Interviewer: How does an antibody grip a largely helical surface where charged side chains, which favor water, sit beside aromatic ones, which favor burial? The target is a DUF1798 family protein from Bacillaceae: MNNNDLEKYTKELVFYTEESYQRYFELMEDESINYDFFEVVKPYADKVKDVADEWKNIATIWIKEEKPKYLHLIQIETTYDHILSFTVSGFYRDTKQKRFKDTYQSILYVLNQIVEK

The starting antibody Fv is: VH: EVKLVESGGGLVQPGGSLSLSCAASGFTFSDYTMTWVRQPPGKALEWLALIRDKAYGSTTEYSASVKGRFTISRDNSQSILYLQMNALRAEDSATYYCTRDPQSPSDTEYWGQGTTLTVSS VL: DIQMTQSPASLSVSVGETVTITCRATKNIENRLAWYQQKQGRSPQLLVYAAKVLLDGVPSRFSGSGSGTQFSLRINSLQSEDFGNYYCQHRSLKIRTFGGGTKLEIK

Structure prediction before any mutation:
């Protein structure tokens, strides 16, 4: 509804984005790690989606009402899609490292603009 | 509501063994990564070990300072975290804390009150 | 292994001043750094994770910065409740190494 809710959900998505980034690189450093889809990946993805859905709704309203200078609606929609794919792809070794890093930076650029620390 | 209560500290001789426990309540214990951290009187915090949640297979990690001497474990049915300490040395004298990792920015990291171990000859 | 070096070891400052505490890692840890506050006689509290992200309830006068091997915690307009010990921590899914701490005292 308001800036507190937008900030709350944005910070939650930052948390999941950072955690997924760290998970991927630790996965790449330790070949013994394997993540079960039903016990680990799916529950995580569902949790992220629940927060991302709320974030997208609130951020869309915020863009239309406040019209921030450096953010547009398409960036909200793109970031939503990236968050959903990024937080899943971080569980798998075959995810390409350069693309993963680039997506991470793109997600955080948008999320940090909203947080405005 | 979230509570972590350490117990089992006391006085031991060098070379001795002691088991600490941390009783957890107010949250779904098996869903959280738990750690042990110690602090000697007037000195810095030192991380000792972690044990991951059930979904990650309750896997463990240790600091170099205690690897091979200390063992972290958990009983998810009773919501108890353990630290088995063997081959104790004077430098192991400290207050020992259990902690619960956060899972979101609003899910604070919880620390117990600590239990004190003194290793003295 | 990766070591964390904090400086200064102690600071004596007045309410209202701005302070900066630094932390250096012996290897590149990217943004995998946390900051803790420990008030006398109390358990530590996590303030910052991922170098820059404040936990809920942490006053906005706190800010974290840095990446790689060099990190800072800045406290603007210091309040009386901010005195105590501050620790950086290499915080990852695998490693939780603390720095040596910084004692922040009233001048």
């Amino acid at each position: 509804m308001n800036n507190n809710d937008l900030e709350k959900y944005t910070k939650e998505l930052v948390f999941y984005t950072e955690e997924s980034y760290q998970r991927y690189f630790e996965l790449m450093e330790d070949e013994s790690i394997n993540y079960d889809f039903f016990e680990v990946v799916k529950p995580y993805a569902d949790k992220v989606k629940d927060v991302a859905d709320e974030w997208k709704n609130i951020a869309t309203i915020w863009i239309k009402e406040e019209k921030p200078k450096y953010l547009h609606l398409i960036q909200i929609e793109t970031t939503y899609d990236h968050i959903l794919s990024f937080t899943v792809s971080g569980f798998y070794r075959d995810t390409k490292q350069k693309r993963f890093k680039d997506t991470y930076q793109s997600i955080l650029y948008v999320l940090n603009q909203i947080v405005e620390k | 509501e979230v509570k972590l209560v350490e117990s089992g500290g006391g006085l031991v001789q060098p070379g001795g063994s002691l088991s600490l426990s941390c009783a957890a309540s107010g949250f779904t214990f098996s869903d959280y990564t738990m750690t042990w951290v110690r602090q000697p009187p007037g000195k810095a915090l030192e991380w000792l070990a972690l044990i991951r949640d059930k979904a990650y297979g309750s896997t463990t990690e240790y600091s170099a300072s205690v690897k091979g001497r200390f063992t972290i474990s958990r009983d998810n049915s009773q919501s108890i975290l353990y630290l088995q300490m063997n081959a104790l040395r004077a430098e192991d004298s400290a207050t020992y804390y259990c902690t619960r990792d956060p899972q979101s920015p609003s899910d604070t990291e919880y620390w117990g009150q600590g239990t004190t171990l003194t290793v003295s000859s | 292994d990766i070591q964390m070096t904090q400086s200064p070891a102690s600071l004596s400052v007045s309410v209202g001043e701005t302070v900066t505490i630094t932390c250096r890692a012996t290897k590149n840890i990217e943004n995998r750094l946390a900051w803790y506050q420990q008030k006398q006689g109390r358990s530590p509290q996590l303030l910052v994770y991922a170098a820059k992200v404040l936990l809920d309830g942490v006053p906005s006068r706190f800010s974290g910065s840095g990446s790689g091997t060099q990190f800072s915690l800045r406290i603007n307009s210091l309040q009386s409740e901010d005195f105590g010990n501050y620790y950086c921590q290499h915080r990852s899914l695998k490693i939780r190494t603390f720095g040596g701490g910084t004692k922040l005292e009233i001048k």

Designer: It has to cover the rings while giving the charges partners or solvent. Structures and binding outcomes here are all computed, not measured. H: and L: mark heavy and light chain residues, numbered sequentially along each chain; unprefixed residues are the target's. The incumbent is the best design so far.

Interviewer: Do A to R at position L:50 and S to Y at position L:92 leave the target bound more firmly?

Designer: No, about as firmly, by prediction. In CDR-L2, L:R50 adds a salt bridge to E18, which alanine only touched. In CDR-L3, L:Y92 gives up serine's hydrogen bond to E26. The pose shifts and L:Y49 leaves F15, so gains and losses may cancel.

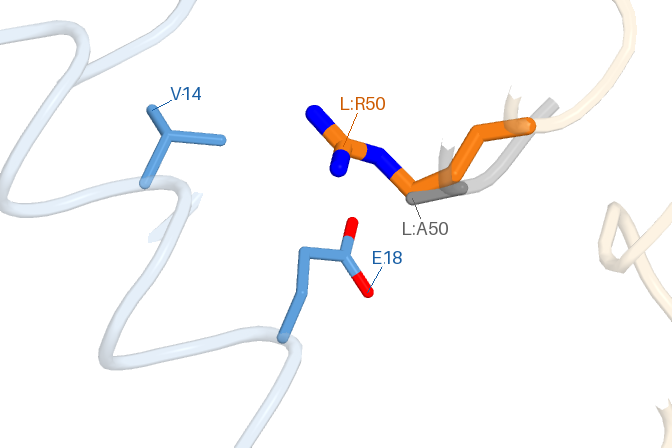
A to R at position L:50 near V14 and E18, with the old side chain gray, the new orange and target residues blue. Only one of the repeated predictions is pictured each time, with dashes for its possible hydrogen bonds; some don't hold up in repeat predictions, and the text doesn't count them.

Interviewer: How would you classify R to K at position L:32?

Designer: As strongly affinity-reducing in the model. This CDR-L1 arginine rests against Q22. Lysine keeps the charge, yet no reliable pose emerges, so contacts cannot explain the drop.

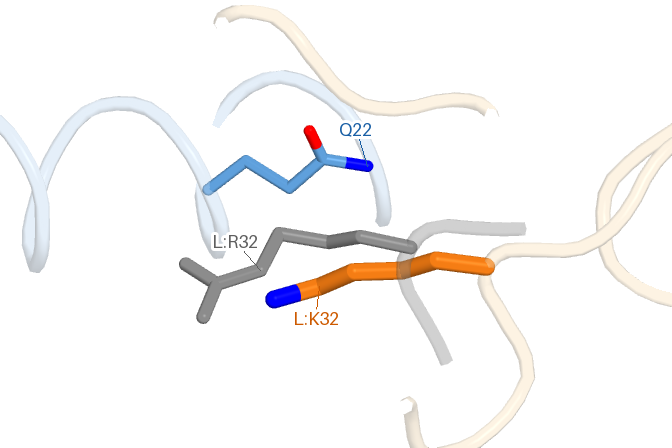
R to K at position L:32, with Q22.

Interviewer: How does P to I at position H:102 stack up?

Designer: Ahead in predicted binding, so it becomes the incumbent. The CDR-H3 proline only grazes F15, whereas isoleucine settles against it. A branched hydrocarbon probably shields that ring from water better.

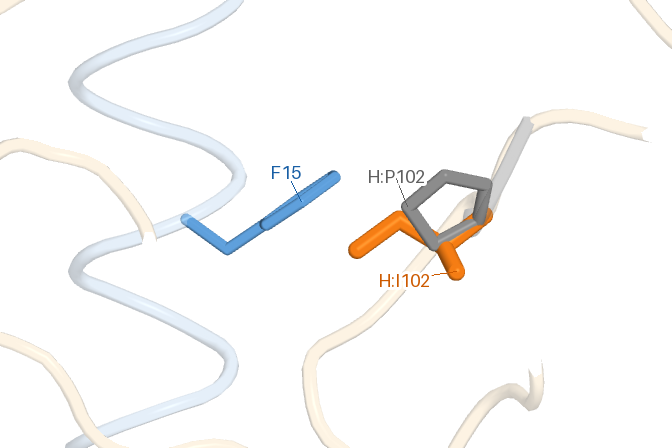
P to I at position H:102, with F15.

Interviewer: Does Y to K at position H:56 tighten or loosen the modelled complex?

Designer: Neither. In CDR-H2, tyrosine hydrogen-bonds to R23 and lies against Y35 and V40. Lysine keeps only Y35, but new contacts elsewhere, including H:A55 with E39, may compensate.

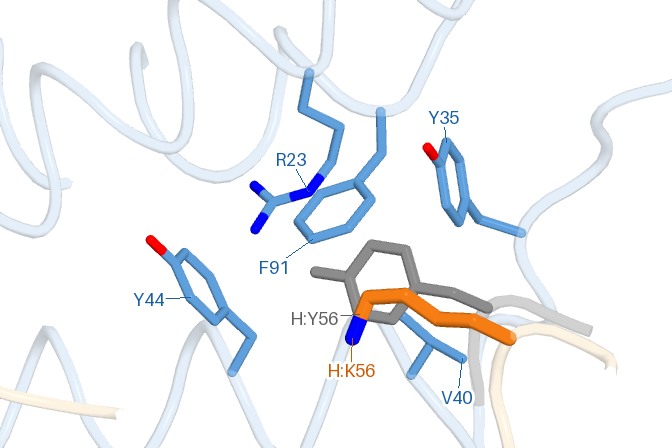
Y to K at position H:56, with R23, Y35 and V40.

Interviewer: Is the target held more firmly with L to F at position L:54?

Designer: No, just as firmly in the prediction. This CDR-L2 residue hydrogen-bonds to K11 through its backbone, which either side chain allows.

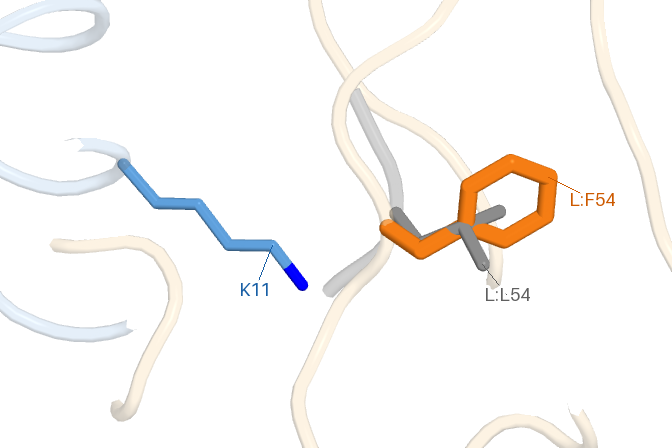
L to F at position L:54, with K11.

Interviewer: Where would you class I to N at position H:102 with Y to D at position L:49?

Designer: Predicted affinity falls sharply. The isoleucine and the framework tyrosine both press against F15; their small polar replacements hardly reach it, and a new hydrogen bond from H:S106 to E12 does not make up the loss. Uncovering the ring is the likely cost, though neither substitution is isolated.

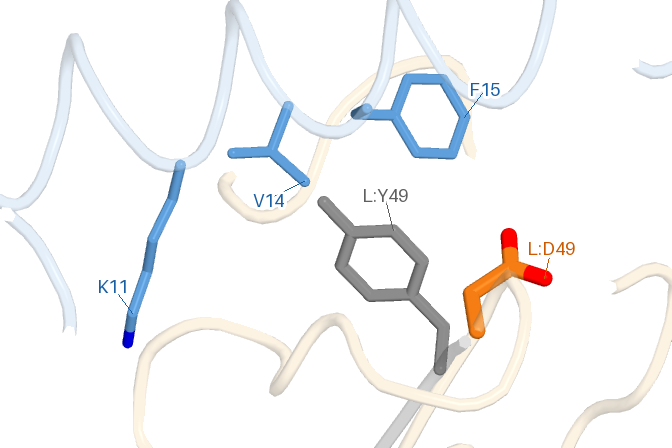
Y to D at position L:49, with K11, V14 and F15.

Interviewer: How does E to Q at position L:30, together with R to K at position L:32, compare with the incumbent?

Designer: Roughly level in computed binding. In CDR-L1, L:Q30 loses a faint contact with Y21, while L:K32 keeps Q22 and forms a salt bridge with E26. So lysine can be tolerated here. Either L:Q30 or the inherited H:I102 could explain the difference from before.

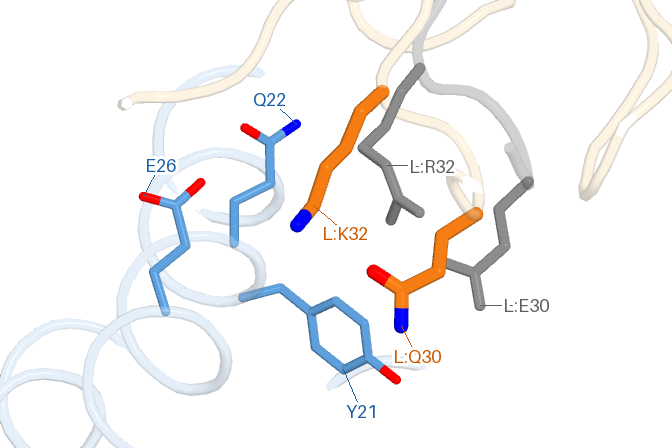
E to Q at position L:30 and R to K at position L:32, with Y21, Q22 and E26.

Interviewer: Do K to R at position H:54 and R to K at position L:91 tighten or loosen things?

Designer: The modelled complex is essentially as tight as before. H:R54 in CDR-H2 brushes E39, where lysine had no stable contact, and L:91 in CDR-L3 skims Q22 either way. Both keep their charge and seem peripheral.

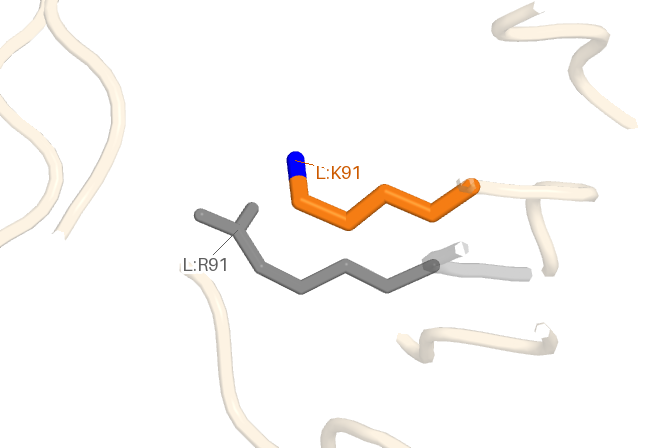
R to K at position L:91, with no target residue close enough to draw.

Interviewer: Does K to N at position L:94 give a firmer hold?

Designer: No, the expected hold is similar. In the incumbent this CDR-L3 lysine leans on E26; asparagine hydrogen-bonds to it instead, apparently an even trade.

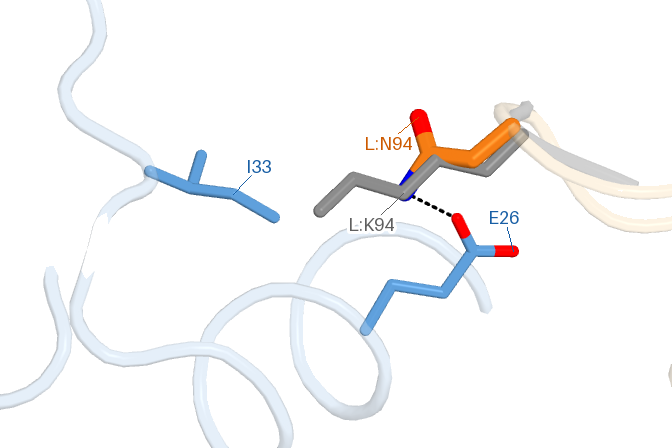
K to N at position L:94 near E26 and I33, with the old binder laid onto the new pose.

Interviewer: How do you classify I to Q at position H:102 plus V to F at position L:53?

Designer: As heavily affinity-reducing, by prediction. The isoleucine covers F15 and the CDR-L2 valine meets K11, but the new design has no trustworthy pose. Glutamine may be too polar or phenylalanine too bulky; the pair cannot separate those possibilities.

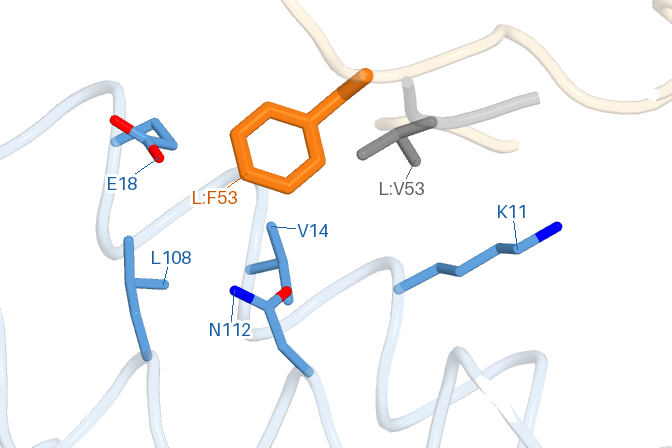
V to F at position L:53, with K11, V14 and E18.

Interviewer: Where does I to V at position H:102 with V to L at position L:53 stand?

Designer: Ahead in modelled binding, and both substitutions carry forward. H:V102 still covers F15, while L:L53 extends beyond K11 to V14 and F15. Leucine plausibly fills out the hydrophobic patch, although the credit belongs to the pair.

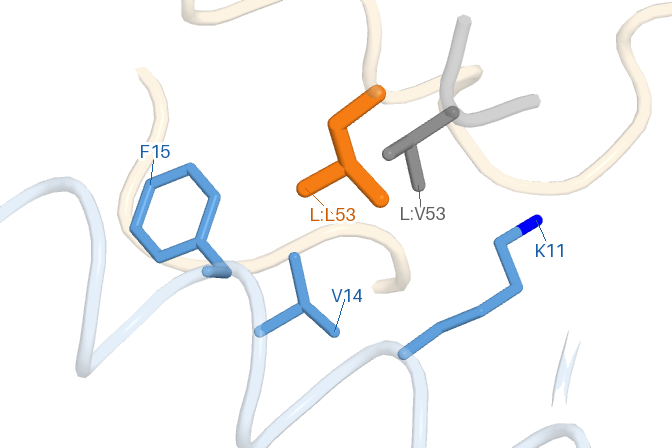
V to L at position L:53, with K11, V14 and F15.

Interviewer: Is the complex tighter or looser with E to G at position L:30 and N to I at position L:31?

Designer: Looser, in the model. Glycine drops light contacts with Y21 and F25. L:N31 hydrogen-bonds to E18 and Y104, whereas isoleucine can only rest against E18. Elsewhere H:R52 gains a salt bridge to E26, but H:E61 brings a like charge near it, and L:L53 leaves F15. The lost hydrogen bonds probably contribute.

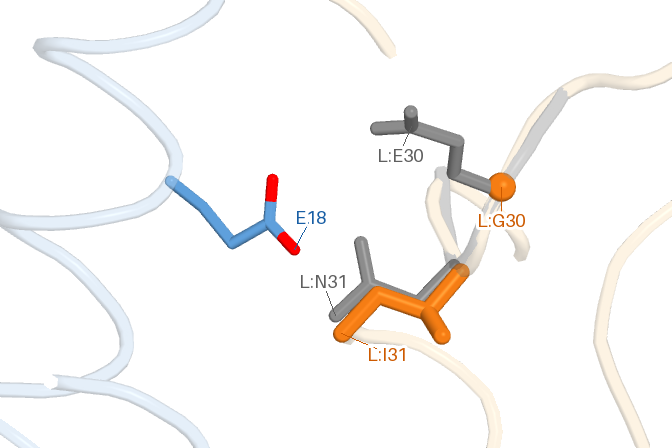
E to G at position L:30 and N to I at position L:31 near E18, with the old binder laid onto the new pose.

Interviewer: Do R to I at position L:32 and D to S at position L:56 bind the target more firmly?

Designer: No, predicted binding is about equal. Isoleucine lies against Q22 as arginine does, while serine in CDR-L2 forfeits the salt bridge to K11. Neither charge appears essential in this design.

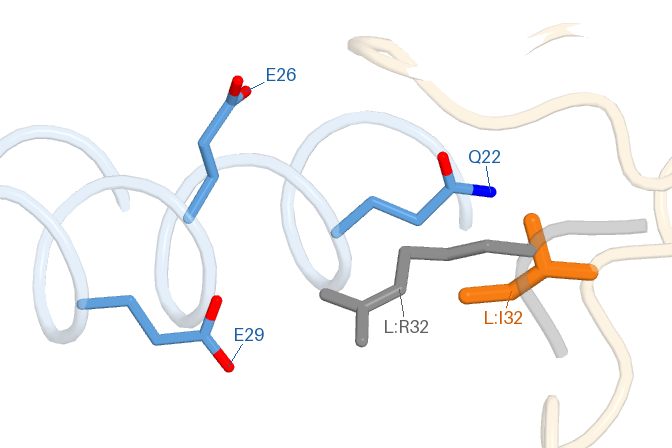
R to I at position L:32, with Q22, E26 and E29.

Interviewer: And how would you class S to I at position H:104?

Designer: As severely affinity-reducing in the prediction. This CDR-H3 serine sits lightly by E12, F15 and Y16. Isoleucine engages Y16, but L:L53 and L:L54 lose their contacts with K11. The added bulk may nudge the antibody out of place.

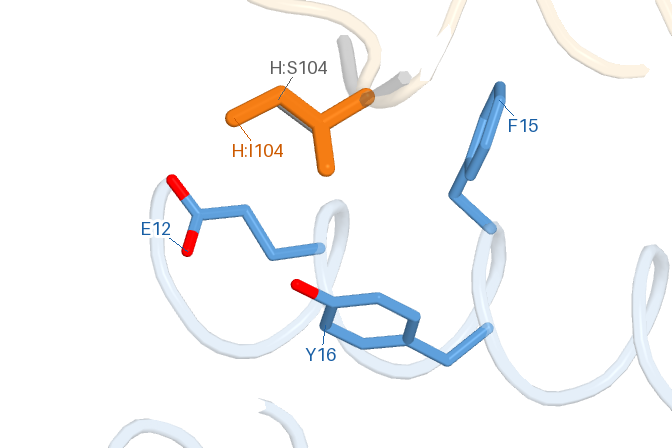
S to I at position H:104, with E12, F15 and Y16.

Interviewer: Which design is best overall?

Designer: The one carrying H:V102 and L:L53, with a confidently modelled interface and far better predicted binding than the start: VH: EVKLVESGGGLVQPGGSLSLSCAASGFTFSDYTMTWVRQPPGKALEWLALIRDKAYGSTTEYSASVKGRFTISRDNSQSILYLQMNALRAEDSATYYCTRDVQSPSDTEYWGQGTTLTVSS VL: DIQMTQSPASLSVSVGETVTITCRATKNIENRLAWYQQKQGRSPQLLVYAAKLLLDGVPSRFSGSGSGTQFSLRINSLQSEDFGNYYCQHRSLKIRTFGGGTKLEIK

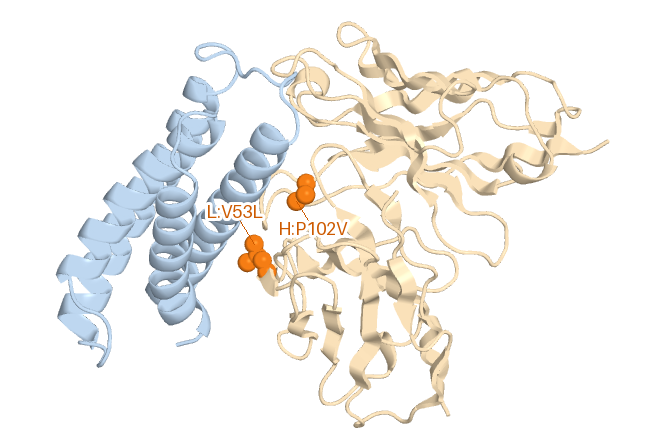
The final complex, with the target pale blue, the binder pale orange and side chains that differ from the start as orange spheres.

Interviewer: What does this target want from a binder?

Designer: The predictions favor nonpolar cover around F15: valine or isoleucine at H:102 and leucine at L:53, alongside the retained L:Y49 and H:P105. They favor keeping a hydrogen-bonding side chain at L:31 for E18 and Y104, and a small one at H:104. Backbone bonds from L:54 to K11 and L:93 to E26 round out the interface, while H:56, L:56 and L:94 tolerate the replacements tried. L:32 accepts different side chains against Q22, depending on context. The predictions disfavor polar replacements around F15, bulk at H:104 and possibly a ring at L:53, and designs that add salt bridges show no advantage.